Researcher: The target is a bacterial AlpA family phage regulatory protein, with this sequence: MNETLVTNQLSGFLRLEQVLQLIPVSKATWWNGCRSGQFPKPYKLAPRVTAWKANDIRQWIERFDSTYPATEI

The starting nanobody, numbered sequentially like the target, is: QVQLQESGGGLVQAGGSLRLSCAASGRTSSLFSMGWYRQAPGKEREFVATIIRGLPPDYADSVKGRFTISRDNAKNTVYLQMNSLKPEDTAVYYCAAVRPIIDDELPTISAIFYWGQGTQVTVSS

Folding the sequences together gives this model.
């Protein structure tokens, strides 16, 4: 009820909705950051199918966490 | 391990303002983000606003310019200042916090969402 665990495989791809469950920003912010290089690059797996490597998302979170200590939130 | 408590909801006329509060307690030092979601009757829960450490505040397009998220680090509390309220803003507002799970031995990427119980905001015309 008060907690939800979100778990995905590192060897796979995440669609936008899955990425936003892990990094909860607006879609506009996410796309702007992907464009600027702030966020991991997407891959087009098929027409209208865009996804992110799960491992890239995890590595981004790990680098971000170590760069910005929790006391700054 | 983290508890979230919302307050500040209520009934307000269109054009009015409300300020929601969300106090976090427990192991808050590892939180990646705190933010607000809302759910109107018969609709899915939707993103409203977030503060992620190291990033500027972020908002859904539907509330940008009207809502402001802020935090008080000393109190482990985030606020949502809601101005120029419209009937379509009527919803249960949930505070949420995200804690990533970092474990190099696992072949997964995970996070825990912590949710408050929600506070009702009703905007009458």
């Amino acid at each position: 009820m008060n907690e939800t665990l979100v778990t995905n495989q590192l060897s796979g791809f995440l669609r936008l909705e899955q990425v936003l469950q892990l990094i909860p920003v607006s879609k506009a912010t996410w796309w702007n950051g992907c464009r600027s290089g702030q966020f991991p690059k997407p891959y087009k797996l098929a027409p209208r199918v865009t996804a992110w490597k799960a491992n890239d998302i995890r590595q981004w979170i790990e680098r971000f966490d170590s760069t910005y200590p929790a006391t700054e939130i | 391990q983290v508890q979230l408590q919302e307050s500040g909801g209520g009934l307000v006329q269109a054009g009015g303002s409300l300020r929601l509060s969300c106090a976090a307690s427990g192991r808050t030092s590892s939180l990646f983000s705190m933010g607000w979601y809302r759910q109107a009757p018969g609709k899915e829960r939707e993103f409203v606003a977030t503060i992620i450490r190291g990033l500027p505040p972020d908002y859904a397009d539907s509330v940008k310019g009207r809502f402001t998220i802020s935090r008080d680090n000393a109190k482990n509390t985030v606020y949502l200042q809601m101005n120029s309220l419209k009937p379509e803003d009527t919803a249960v507002y949930y505070c949420a916090a995200v804690r990533p799970i970092i474990d190099d031995e696992l072949p997964t990427i995970s996070a825990i969402f912590y949710w408050g119980q929600g506070t009702q905001v009703t905007v009458s015309s």

All structures and binding outcomes here are computed predictions, and none comes from an assay.

What happens in the first round, with P100->I in the binder's CDR3 loop?

Modeller: Predicted binding is weaker, so the start remains the working design. Isoleucine frees the backbone from proline's ring and adds a branched hydrophobic side chain. Neither version can be placed reliably on the target, so contacts cannot explain the result.

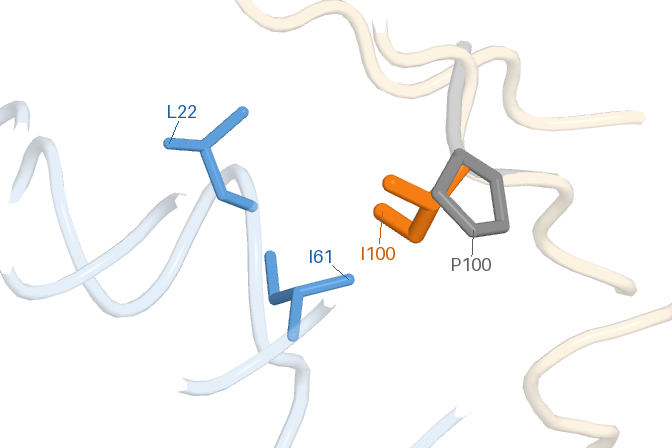
P100->I near target L22 and I61, with the old side chain gray, the new one orange and target residues blue. Dashes in these pictures mark polar contacts in a single prediction; the text follows the consensus of the predictions, so the two can differ.

Researcher: What about I109->E, further along CDR3?

Modeller: The calculation disfavors it, and I109 stays. The edit trades a hydrocarbon side chain for a negative charge, which is generally costly to bury. With the binding arrangement uncertain both before and after, I cannot say whether that is the cause.

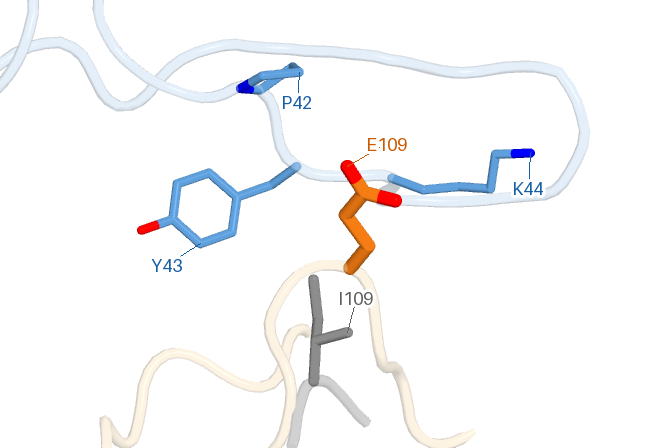
I109->E near target P42, Y43 and K44, with the old binder laid onto the new pose.

Researcher: And D104->E, in the same loop?

Modeller: Computed binding is about the same, and the edit is not kept. Glutamate preserves the negative charge and reaches one carbon further. There is still no dependable picture of the complex, so this says little about what the position needs.

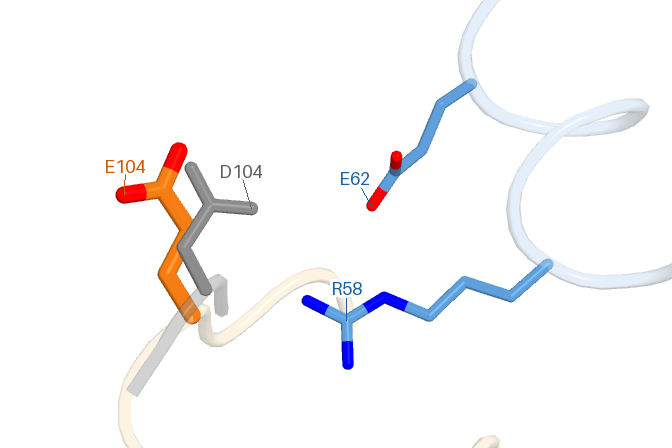
D104->E with target R58 and E62.

Researcher: How does F113->A, near the end of CDR3, fare?

Modeller: Predicted affinity rises sharply, and this becomes the working design. The nanobody now takes a well-defined position, with the backbone of its A113 hydrogen-bonded to the backbone of T4, in a strand of the target. That bond needs no particular side chain, so my inference is that the phenylalanine ring gets in the way of the backbones pairing, while alanine's methyl group leaves room.

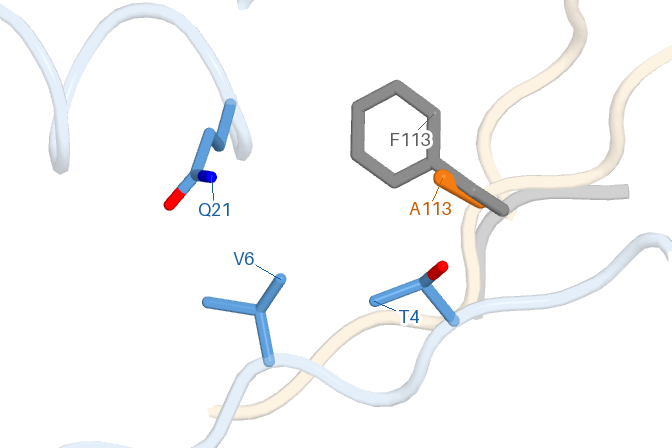
F113->A with target T4, V6 and Q21.

Researcher: With A113 in place, what does S110->V do in CDR3?

Modeller: Computed binding goes down, so serine stays. S110 rests against target T7 and hydrogen-bonds to it, whereas valine has no hydroxyl and only grazes target L5 and V6. Binder T108 gains contact with target Q9 but loses its backbone hydrogen bond to target R58, and binder I109 loses its packing against target N8. A small polar side chain seems to suit this spot beside the threonine.

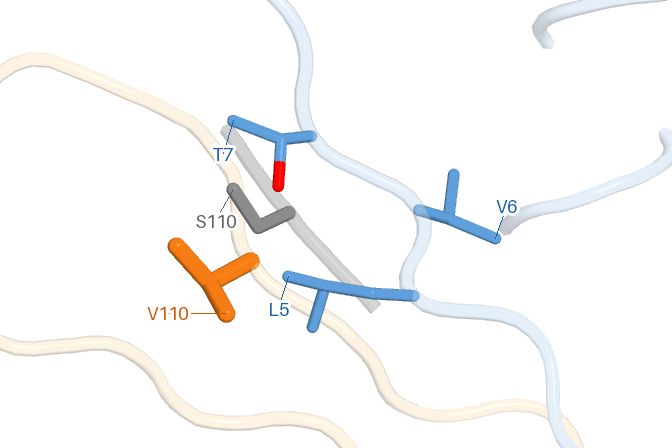
S110->V with target L5, V6 and T7.

Researcher: What is the result of I109->W, next door?

Modeller: It is predicted to destabilize the complex severely and is dropped. I109 pairs its backbone with target N8 and nestles among target N8, L22, I57 and R58. With tryptophan, the nanobody no longer has a trustworthy placement. The likely reason is that the space that accommodates isoleucine cannot take a large, rigid double ring.

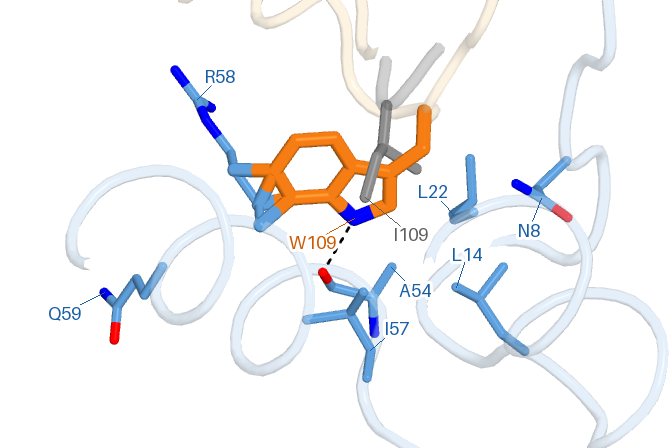
I109->W with target residues including N8, L22, I57 and R58.

Researcher: How about I101->L, also in CDR3?

Modeller: Predicted affinity falls, and I101 is retained. Both isomers only brush target L5, so the direct contact does not explain it. Elsewhere, binder P107 loses its backbone hydrogen bond with target L10, binder R53 leaves target A70, binder T108 moves from target T7 to L10, and binder T50 gains target V25. Moving the branch point may alter how the loop sits.

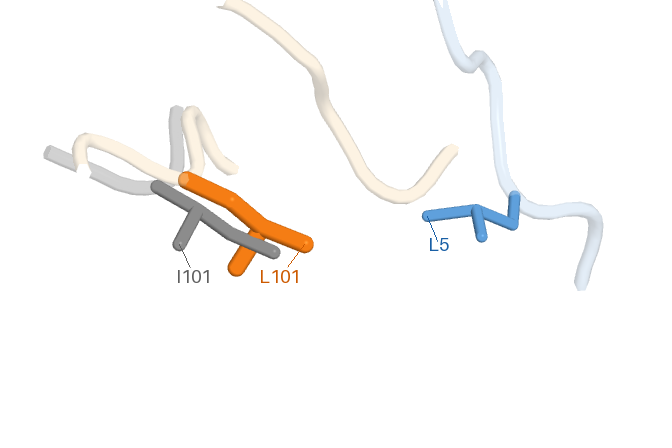
I101->L with target L5.

Researcher: Back at position 110, what comes of S110->H?

Modeller: Predicted binding is much weaker, and the working design is unchanged. Serine's hydrogen bond and close fit with target T7 give way to a complex whose arrangement is uncertain. Histidine can form hydrogen bonds too, so polarity alone appears insufficient. Taken with valine, this suggests the position needs both small size and a well-placed hydroxyl.

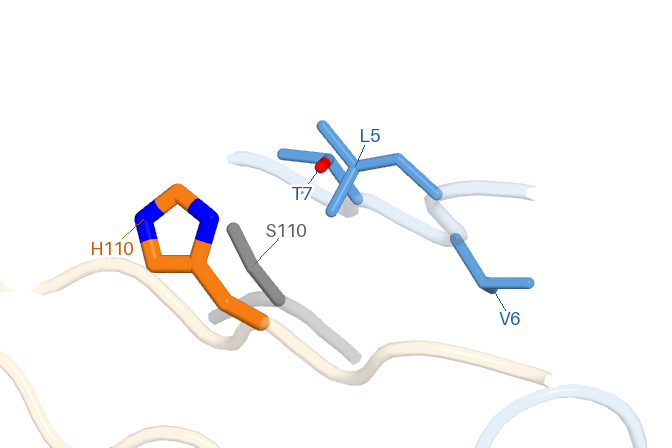
S110->H with target L5, V6 and T7.

Researcher: What does P100->I do now, in the design carrying A113?

Modeller: It is predicted to stabilize the complex, making the working design F113->A/P100->I. Proline touches target I61, while isoleucine reaches both L22 and I61, hydrophobic residues on the target's helices. Binder L55 also gains target W60, and binder T108 gains target N8 and Q9, though binder I109 loses packing with target N8 and I57. The wider hydrophobic contact plausibly helps. The same edit is disfavored in the starting design, so its value seems to depend on the loop already being seated.

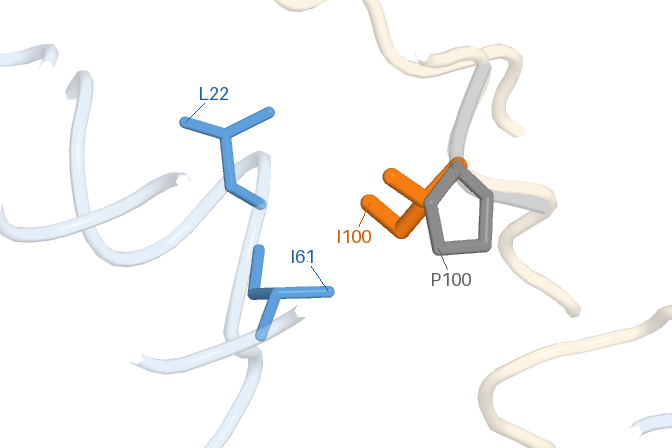
P100->I with target L22 and I61.

Researcher: What about D104->Y in CDR3?

Modeller: That is disfavored by the calculation, so aspartate stays. D104 forms a salt bridge with target R58, although it also lies near the negative charge of target E62. Tyrosine makes only glancing contact with either, and binder T108 loses its contact with target N8. The salt bridge is apparently worth more than relief from the nearby repulsion.

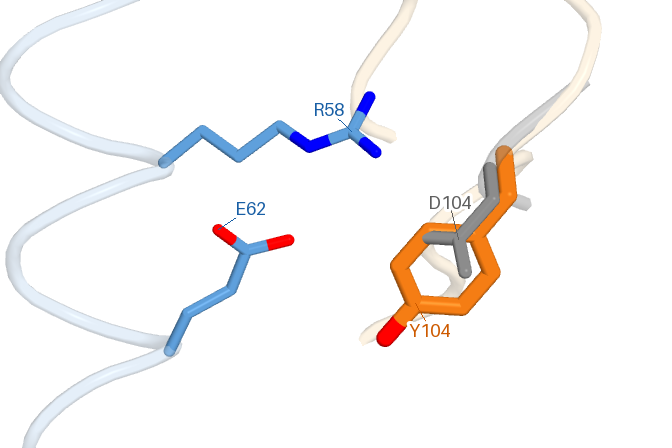
D104->Y with target R58 and E62.

Researcher: And I109->F in that loop?

Modeller: Computed binding drops steeply, and the edit is set aside. Phenylalanine keeps isoleucine's backbone bond with target N8 and its contacts with target L10, L22 and R58. It even adds packing against target N8, A54 and I57, but binder I100 loses target L22. I read this as crowding, consistent with the tryptophan result. Touching more residues need not mean fitting better.

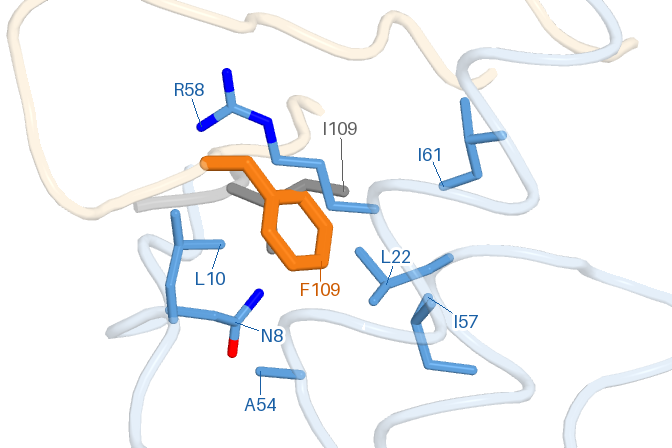
I109->F with target N8, L10, L22, A54, I57, R58 and I61.

Researcher: How does the neighbouring edit T108->Q turn out?

Modeller: Predicted binding weakens, so threonine remains. T108 lies against target T7, N8 and Q9, with a backbone hydrogen bond to target R58. Glutamine preserves all of this except the N8 contact. That modest difference does not clearly account for the outcome, though a long polar side chain may settle less well along the strand.

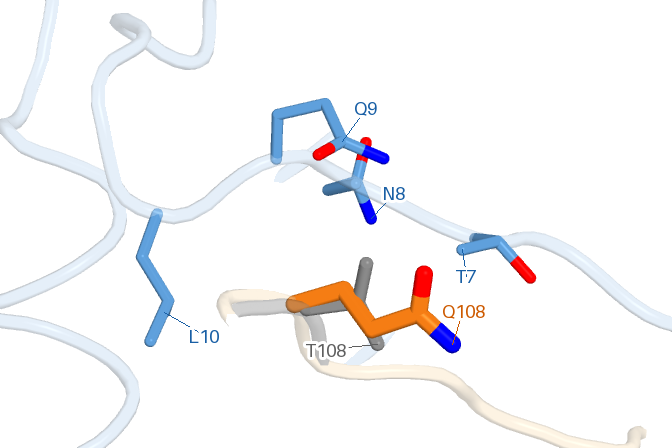
T108->Q with target T7, N8, Q9 and L10.

Researcher: What happens with D104->T?

Modeller: It is predicted to destabilize the complex and is not carried forward. Threonine is neutral and finds no lasting partner on the target. The salt bridge to target R58 disappears, as does the backbone bond from binder T108 to that arginine. With both a large and a small neutral replacement disfavored, the negative charge looks like the useful feature.

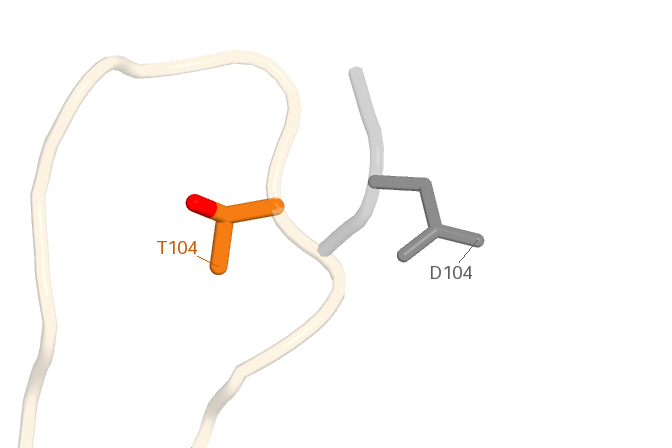
D104->T, with the old binder laid onto the new pose and no target residue close enough to draw.

Researcher: What does the round with P107->G in CDR3 show?

Modeller: Predicted binding is stronger, and the working design becomes F113->A/P100->I/P107->G. Glycine keeps proline's backbone hydrogen bond with target L10. Binder I109 regains its packing against target N8, while binder T108 gives up target N8 and Q9 and its bond to target R58. Those trades do not obviously add up to a gain. Removing proline's constraint may let the loop follow the target with less strain.

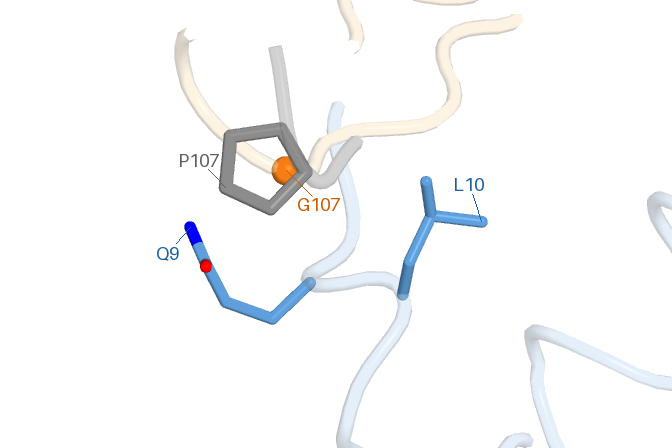
P107->G with target Q9 and L10.

Researcher: Over in CDR2, what about D58->F?

Modeller: Predicted affinity falls a long way, so the binder keeps D58. The aspartate hydrogen-bonds to the backbone of target S26 and to the side chains of target S26 and T29. Phenylalanine lies against target V25, T29, Q38 and F39 but can make none of those bonds. Binder I52 also loses target I23 and P24, and binder L55 loses target F39. The ring seems both to remove a polar anchor and to displace its neighbours.

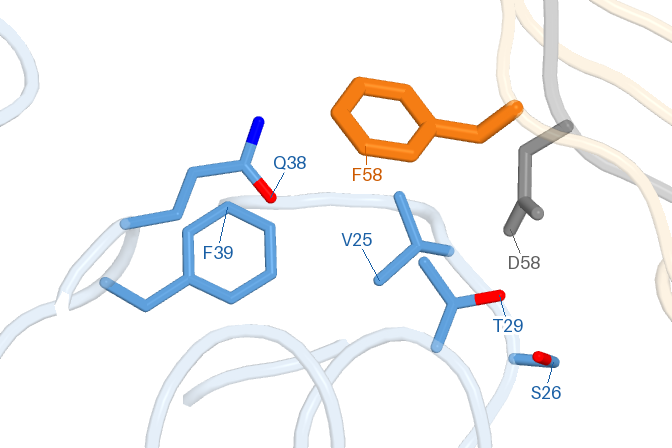
D58->F with target V25, S26, T29, Q38 and F39.

Researcher: How does R99->H, early in CDR3, compare?

Modeller: Computed binding is essentially unchanged, and arginine stays. R99 only skims I73 at the target's end, and histidine has no persistent contact. The position appears to contribute little to the interface with either side chain.

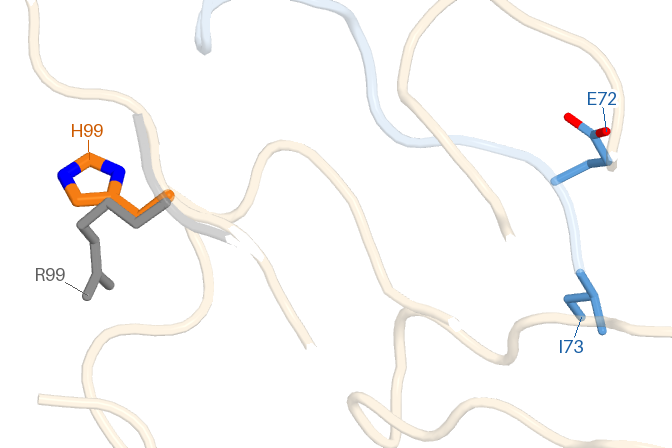
R99->H with target E72 and I73.

Researcher: And A111->T, later in the loop?

Modeller: The calculation strongly disfavors it, so alanine is retained. Both residues pair their backbone with target V6, but alanine's methyl group also sits against target L22, and threonine loses that contact. A branched, partly polar side chain is probably a poor match for a tight hydrophobic space.

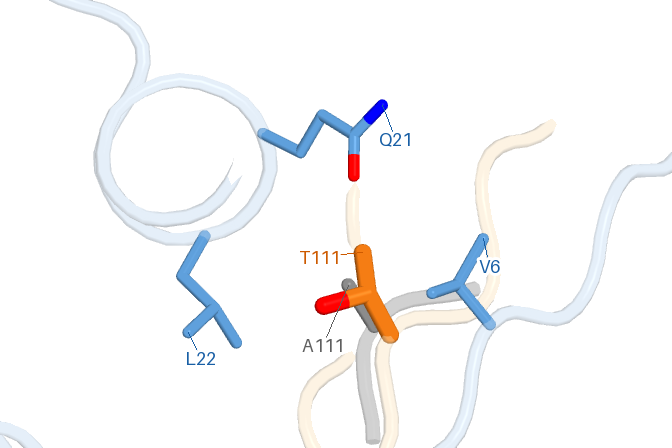
A111->T with target V6, Q21 and L22.

Researcher: Returning to position 107, what does G107->N do?

Modeller: Predicted affinity holds about level, and glycine stays in the working design. Asparagine maintains the backbone bond with target L10 and adds packing against it, while binder I109 loses packing with target N8. Since asparagine does about as well as glycine, the earlier gain may come more from removing proline than from anything unique to glycine.

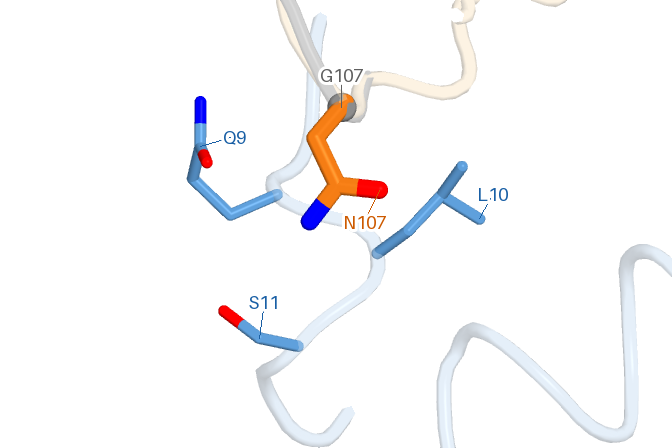
G107->N with target Q9, L10 and S11.

Researcher: What about T108->M beside it?

Modeller: There is no appreciable change in computed binding, so the edit is not adopted. Threonine now rests only against target T7, and methionine does the same. Length alone is therefore unlikely to explain the glutamine result, although that edit is made with proline still at 107.

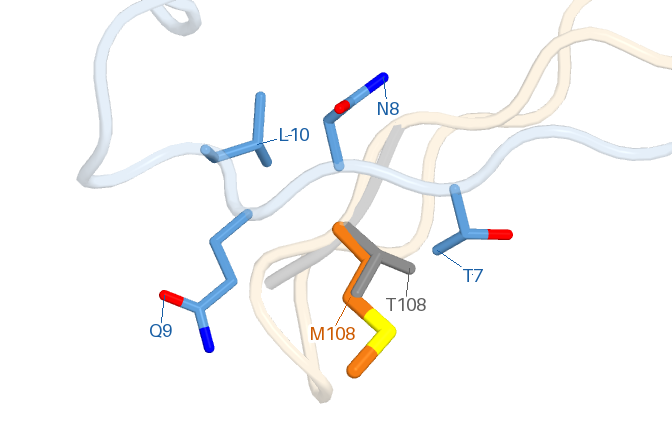
T108->M with target T7, N8, Q9 and L10.

Researcher: Which variant ranks highest overall?

Modeller: The one carrying F113->A/P100->I/P107->G. Its predicted binding is far stronger than that of the start, and its interface is modelled with confidence.

Its sequence is: QVQLQESGGGLVQAGGSLRLSCAASGRTSSLFSMGWYRQAPGKEREFVATIIRGLPPDYADSVKGRFTISRDNAKNTVYLQMNSLKPEDTAVYYCAAVRIIIDDELGTISAIAYWGQGTQVTVSS

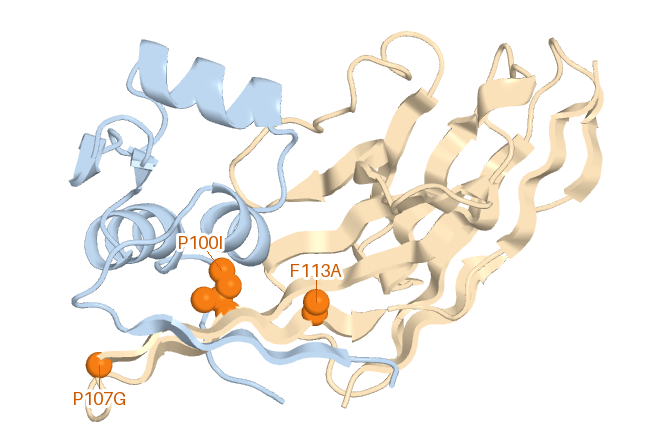
The whole final complex, with the target pale blue, the binder pale orange and side chains that differ from the start as orange spheres.

Researcher: So what does this target want from a binder?

Modeller: The predictions favor a CDR3 that runs alongside the target's N-terminal strand. Binder G107, I109, A111, A113 and framework W115 pair their backbones with target L10, N8, V6, T4 and N2, respectively. Along that stretch, the preferred side chains are small at 111 and 113, a small hydroxyl at 110 for target T7, and a medium aliphatic one at 109. Glycine or asparagine suits 107.

Beyond the strand, they favor isoleucine at 100 against target L22 and I61, a negative charge at 104 for target R58, and aspartate at binder position 58 for target S26 and T29. Binder F32, F47, I52 and L55 cover hydrophobic target residues including I23, V25, F39 and W60, though no edit tests them. Positions 99 and 108 tolerate some change.

The calculations disfavor aromatic rings at binder positions 58, 109, 110 and 113, valine at 110, threonine at 111, proline at 107 and neutral replacements at 104. They also disfavor glutamate at 109, glutamine at 108 and leucine at 101. Overall, they favor side chains that leave the backbones room to pair and keep the polar anchors intact.